The target was DNA polymerase III subunit psi from a Chitinophagaceae bacterium.

Target sequence: MSLNQVKLPPELLAQLYHTVLVELPGSPSIKNQPTEQSTTDKIKSLGGHKKKICIVVAEQEAVFLKDEQLAYLTRILMACKLTLEDVALINIQEVVHPNYQHLQQQYPSTTCIVFGLTPQNLQLPVDFPFFQLQKIEGCTYLFAPALDLLEPQKADREKLWQSLRKQFNV

Starting binder sequence: NNSKEEEEMEELFLAMLSGDPYKSEKAFLLYMRYMKKMFEERMKEAEGGSEEERRRIIAEYAWMFRQAIEEYRKYNQ

Predicted starting complex, target first:
Amino acid sequence: MSLNQVKLPPELLAQLYHTVLVELPGSPSIKNQPTEQSTTDKIKSLGGHKKKICIVVAEQEAVFLKDEQLAYLTRILMACKLTLEDVALINIQEVVHPNYQHLQQQYPSTTCIVFGLTPQNLQLPVDFPFFQLQKIEGCTYLFAPALDLLEPQKADREKLWQSLRKQFNV
Amino acid sequence: NNSKEEEEMEELFLAMLSGDPYKSEKAFLLYMRYMKKMFEERMKEAEGGSEEERRRIIAEYAWMFRQAIEEYRKYNQ
């Protein structure tokens, strides 16, 4: 079997070659904290937030996500025709005031997808079940189980996919 | 014709959500082709944008391709 069956663009081949020599995943932008967002007064995020989408996780052992969960999240995003450049990934464990208003103040978003928390955990004014889309103050929220609990549960993955299809028209 | 293609894409999307694209060469190659297509579309959208934005797209996709290749190898060794 040969990976040559897929012709990769030259820009990717150059970066893949660089990654192999250094042993770390690609350029540091995926795992590094932005310098301007490392102050204690600002919520740290990963990604570019270009499409005003906020992704929230609750991770105890990493600044954002461990590599396995980050890879899973990127697959979820790619199914929606999104990448990390489109979103702001936030770990609620790194947030001083973890409520929806503080998140919106710093990352104004029209969509917020939350893994491993409930609406009550973010102090939303309405409670609603996992996988249900709910629009609150101009932002559509979707809550789902933690990524490591979601990945092995086919029924939950299918519910998530149905909600994502509806939200992103895919 | 189009109905068959839609069914294959739905199967790919479900596999991407489940981690299944690493369980067969067919699924893995479809996933790689989808990532390539997405990369090419994102680079086209970034034409005329900053060099920094283009570098971040390249770095992100290089990381995703590396992760997919390494996971596929672990699953099929």

Every structure and every effect on binding described here was computed, not measured.

## Step 1: L14W, M38F, R56T

Three binder residues were swapped: L14, which lay against target W161; M38, against target M78 and K81; and R56, salt-bridged to target E85. The variant ranked worse, and the starting design remained the current lead. Its placement was too uncertain for contacts to explain the loss.

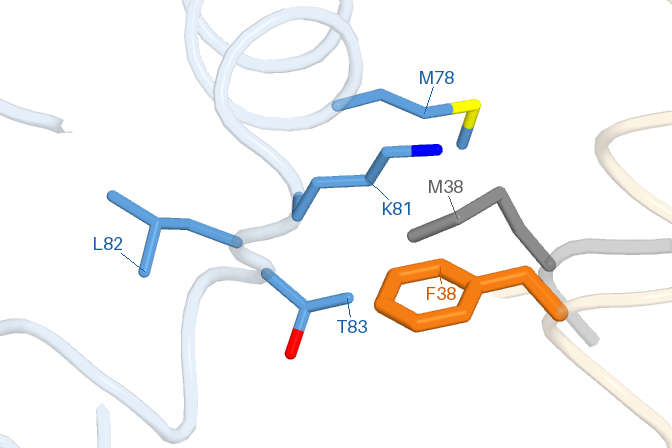
M38F near target M78, K81, L82 and T83, with the old side chain gray, the new one orange and target residues blue. Throughout, dashed lines are the polar contacts of just the one model drawn; the text follows the consensus of the predictions, so the two can differ.

## Step 2: L17F, F28M, E53D

In helix 1, L17 touched target Y72, I76 and W161; in helix 2, F28 met target L3; in helix 3, E53 paired with target K50. Computed binding held steady, and the swaps were dropped. F17 reached target L160 and L164, M28 found no lasting partner, and D53 kept the salt bridge, so gains and losses may have cancelled.

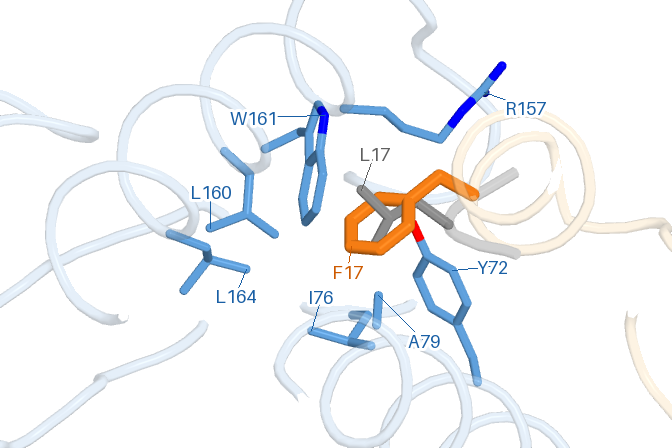
L17F among target I76, L160, W161 and L164.

## Step 3: F13Q

The ring of F13 rested on target A79 and W161. Glutamine ranked about the same and was not kept. It retained both contacts and hydrogen-bonded to the A79 backbone, although two hydrogen bonds disappeared elsewhere. An aromatic ring seemed optional here.

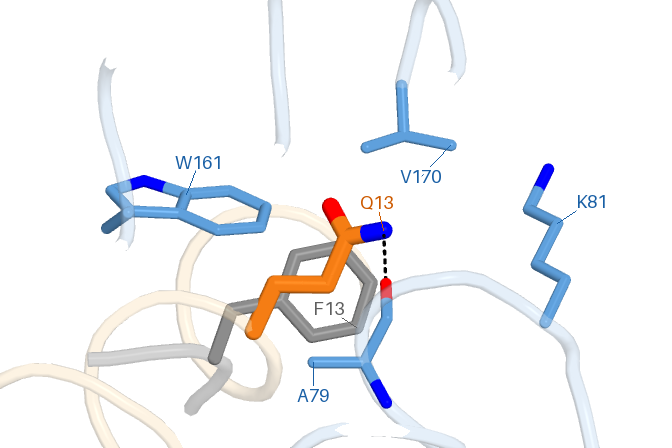
F13Q beside target A79 and W161.

## Step 4: F65E

F65, in helix 3, packed against target L8 and L12. The swap brought a large predicted gain, and this design became the current lead.

E65 itself had no steady partner. Instead the binder shifted: its M38 reached target L82, F39 moved from target L12 to T83, and the S18 backbone bonded to target R157. A charge is poorly suited to a leucine patch, so glutamate may have discouraged the old arrangement in favor of a better one.

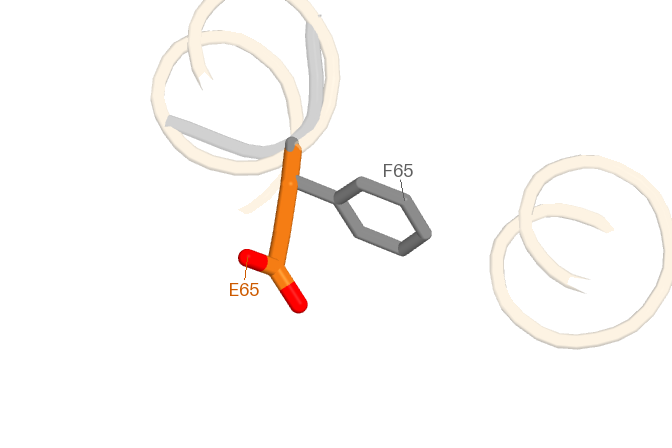
F65E, with the old binder laid onto the new pose and no target residue near enough to draw.

## Step 5: M16D, R56K, I58E

M16 leaned on target R75 and M78, R56 was salt-bridged to target E85, and I58 touched target L8. Together the swaps were expected to reduce affinity, and they were discarded. D16 paired with R75 but left M78, K56 touched E85 without bridging, and E58 lost its contact. One new charge pair apparently could not repay those losses.

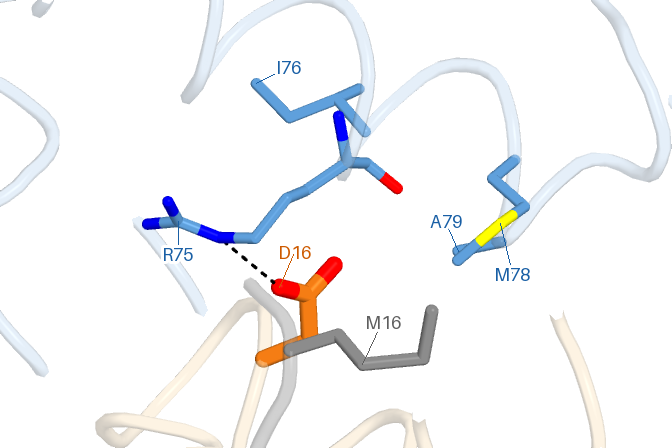
M16D near target R75 and M78.

## Step 6: E10R, S18A, R42K

E10 paired with target R165, S18 made its backbone bond to target R157, and R42 engaged target K81, T83 and D86. No clear predicted change followed, so the current lead stood. In a shifted pose, R10 faced the like charge of R165, A18 rested on R157, and K42 lost the K81 bond but kept the D86 bridge. The R165 pairing thus looked dispensable.

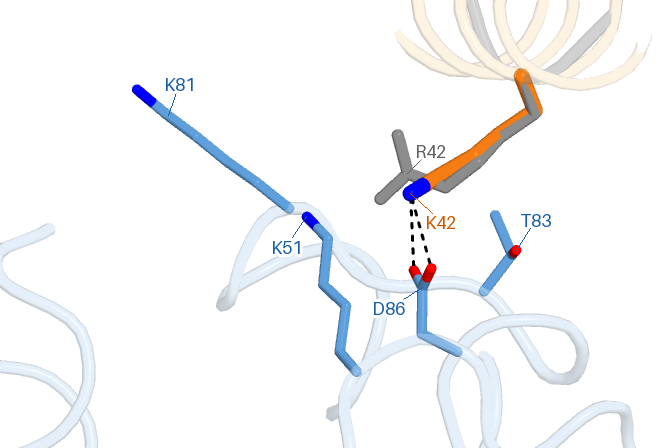
R42K near target K51, K81, T83 and D86, with the old binder laid onto the new pose.

## Step 7: E10S, L17Y, E60M

E10 bridged to target R165, L17 packed on target I76 and W161 with backbone bonds to Y72 and R157, and E60 touched target T83 and bonded to the L84 backbone. Computed binding went down sharply, and the set was rejected.

The pose moved, and S10 lost contact. Y17 left I76 and Y72, meeting target E158 and hydrogen-bonding to W161, while M60, lacking a carboxylate, merely touched L84. Since position 10 had tolerated a charge reversal, the other two swaps were likelier causes.

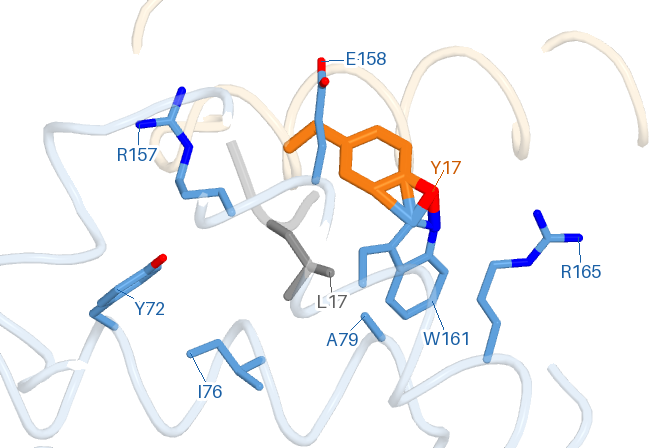
L17Y among target Y72, I76, E158 and W161.

## Step 8: L14R, S18G, Q67Y

L14 lay on target W161, the S18 backbone bonded to target R157, and Q67, in helix 3, had no regular partner. This combination was predicted to boost binding, and it took over as the current lead.

As the pose adjusted, Y67 settled against target D67 and A71, and binder Y22 hydrogen-bonded to target R75. R14 sat near the like-charged target R165, and G18 only grazed the surface. The ring's added packing was a plausible benefit, but no swap was tested alone.

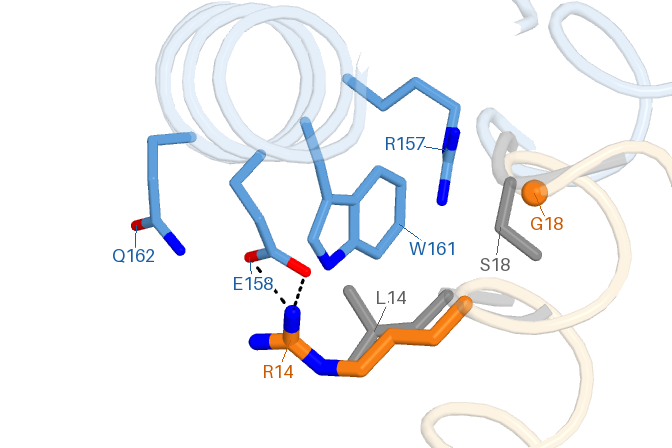
S18G and L14R near target R157, E158, W161 and Q162.

## Step 9: F13L, Y22R, R55F

F13 contacted target A79 and W161, the loop residue Y22 packed and hydrogen-bonded against target R75, and R55 had no stable contact. A large predicted loss ruled the variant out. In the altered pose, L13 kept both partners, R22 abandoned R75 for target E151, and F55 touched target L12. Losing the tyrosine's hold on R75 may have mattered, as may restoring a hydrophobic contact with L12.

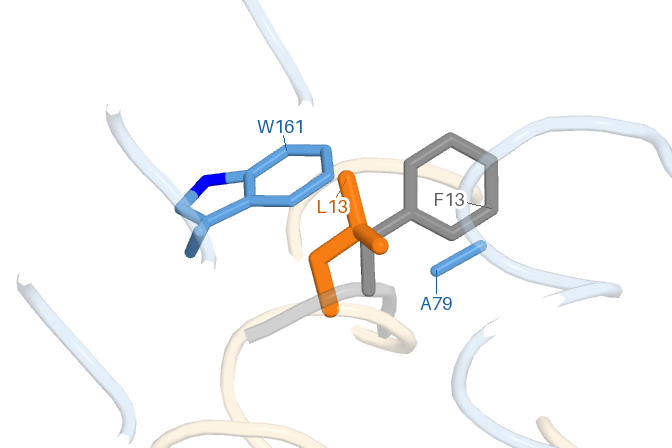
F13L beside target A79 and W161, with the old binder laid onto the new pose.

## Step 10: F13M, M16R, L17E

These helix 1 residues together covered target R75, I76, M78, A79 and W161. The ranking hardly moved, and none of the swaps was adopted. M13 still touched A79, R16 bonded to the R75 backbone despite their like charges, and E17 stayed on W161. Packing thinned and the pose shifted, so the contacts did not readily explain this tolerance.

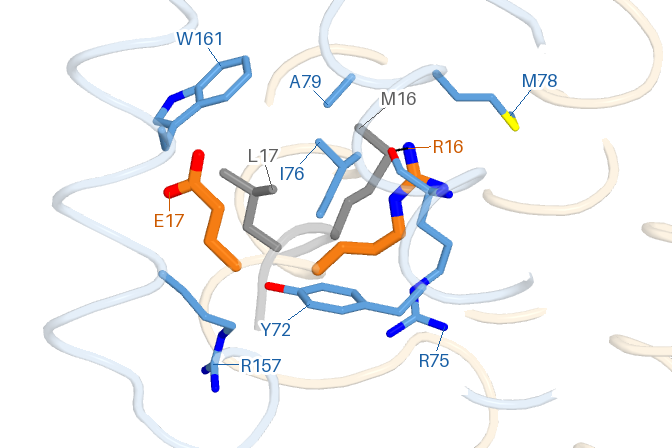
M16R and L17E near target R75, I76, A79 and W161.

## Step 11: W63F

W63, in helix 3, covered target D67, L70 and A71. Predicted affinity was essentially unchanged, and tryptophan stayed. With a shift in pose, F63 kept all three partners and added target I30, suggesting that the smaller ring sufficed.

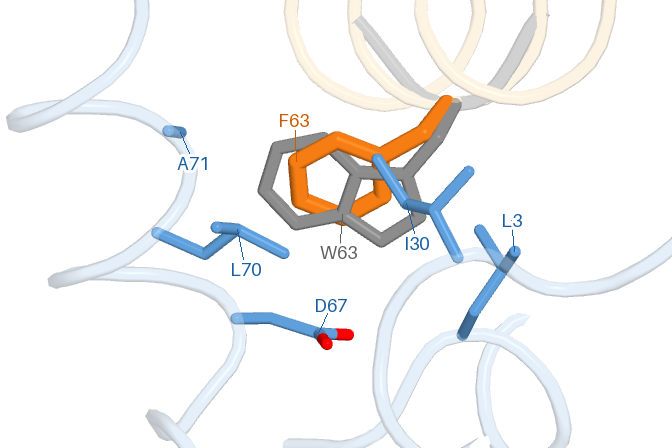
W63F against target I30, D67, L70 and A71, with the old binder laid onto the new pose.

## Step 12: E10M, R14Y, Y31F

E10 engaged target W161 and R165, R14 lay near R165, and Y31 packed on target R75 and M78. The variant ranked level with the current lead and was set aside. The pose changed, and neither M10 nor Y14 held a contact, while F31 preserved both. Position 31 probably needed its ring more than its hydroxyl.

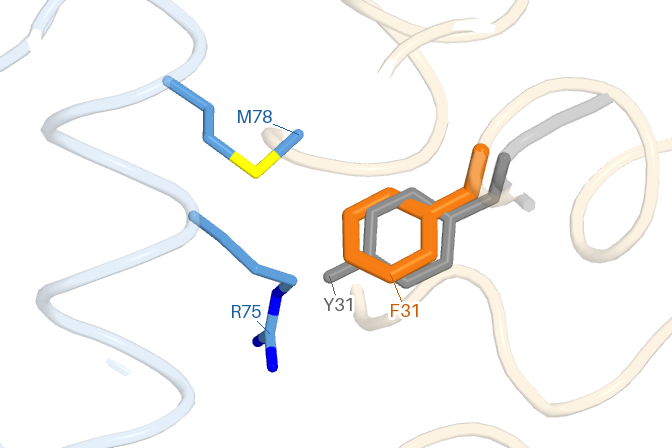
Y31F against target R75 and M78, with the old binder laid onto the new pose.

## Step 13: G18A

G18 only brushed target E151 and R157. Adding a methyl group left computed binding much as it was, so glycine remained. A18 scarcely reached R157 in the shifted pose, consistent with a peripheral position.

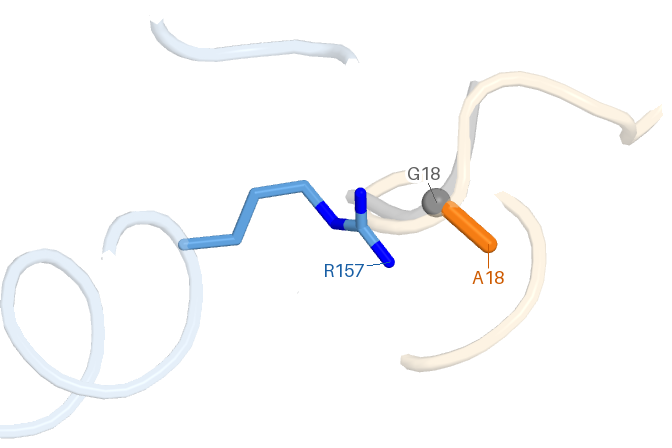
G18A near target R157, with the old binder laid onto the new pose.

## Step 14: E53Y

E53 paired with target K50 but also sat near the negative target E85. Tyrosine gave neither a predicted gain nor a loss and was not retained. It lay against both residues in a shifted pose, perhaps offsetting the lost salt bridge with packing and less repulsion.

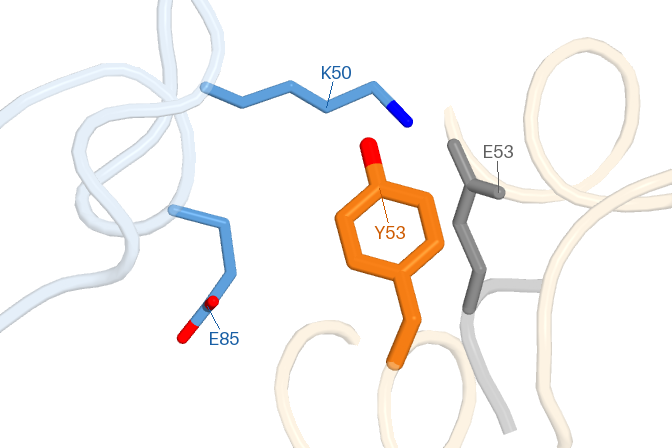
E53Y beside target K50 and E85.

## Step 15: Y34F

Y34, in helix 2, packed on target M78 and hydrogen-bonded to its backbone. The swap had little predicted effect and was not carried forward. F34 kept the packing, and binder R55 gained a salt bridge to target E23. The hydroxyl's bond appeared modest or replaceable.

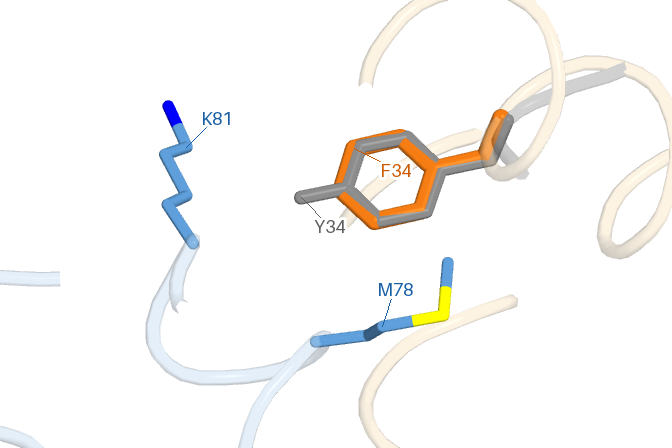
Y34F near target M78 and K81, with the old binder laid onto the new pose.

## Step 16: M38L

M38 fitted against target M78, K81 and L82. Leucine ranked similarly, leaving the current lead in place. It kept M78 and K81 and exchanged L82 for target T83, suggesting that either aliphatic side chain could serve.

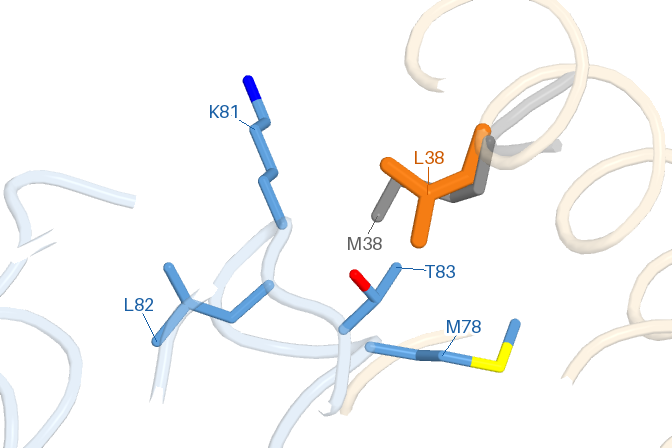
M38L among target M78, K81, L82 and T83.

## Step 17: L17F

L17 packed on target I76 and W161 and made backbone bonds to target Y72 and R157. Computed binding was about the same with phenylalanine, which was not kept. The pose shifted, and F17 added packing on target A79, R157, L160 and L164 but lost both bonds, probably an even trade.

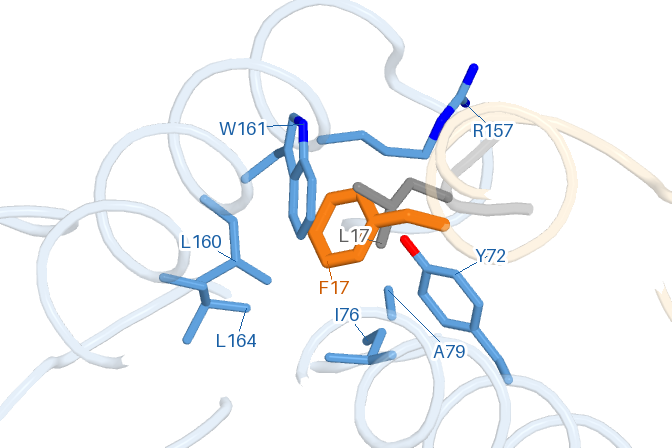
L17F among target I76, A79, L160, W161 and L164.

## The final design

The best design came from step 8 and carried L14R, S18G, F65E and Q67Y. It ranked far better than the start, and its interface was predicted with confidence.

Final sequence: NNSKEEEEMEELFRAMLGGDPYKSEKAFLLYMRYMKKMFEERMKEAEGGSEEERRRIIAEYAWMERYAIEEYRKYNQ

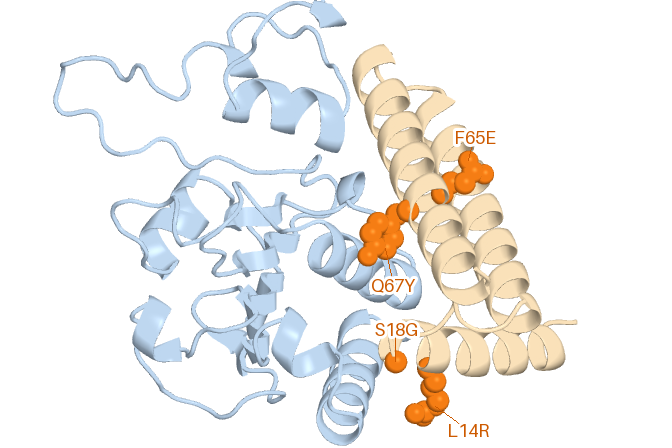
The final complex, with the target pale blue, the binder pale orange and side chains that differ from the start as orange spheres.

## What the target wants

The predictions favored a binder centered on the target helix bearing A71, R75, M78 and A79. Binder M16, Y31, Y34, M35, M38 and M64 surrounded M78 with largely nonpolar surface; phenylalanine also served at 31 and 34, and leucine at 38. Rings at binder 63 and 67 covered target D67 and A71. Binder F13 and L17 met target W161, but both positions accepted varied side chains, and extra bulk at 17 brought no predicted gain.

Among polar contacts, the predictions supported keeping binder Y22 on target R75, R56 on target E85 and E60 on the target L84 backbone, although each was replaced only alongside other swaps. Arginine or lysine at binder 42 paired with target D86, while the salt bridges from binder 10 and 53 appeared expendable.

The clearest preference was glutamate over phenylalanine at binder 65. The predictions thus argued against preserving hydrophobic contact with target L8 and L12 for its own sake, and against assuming that a new salt bridge would repay lost packing.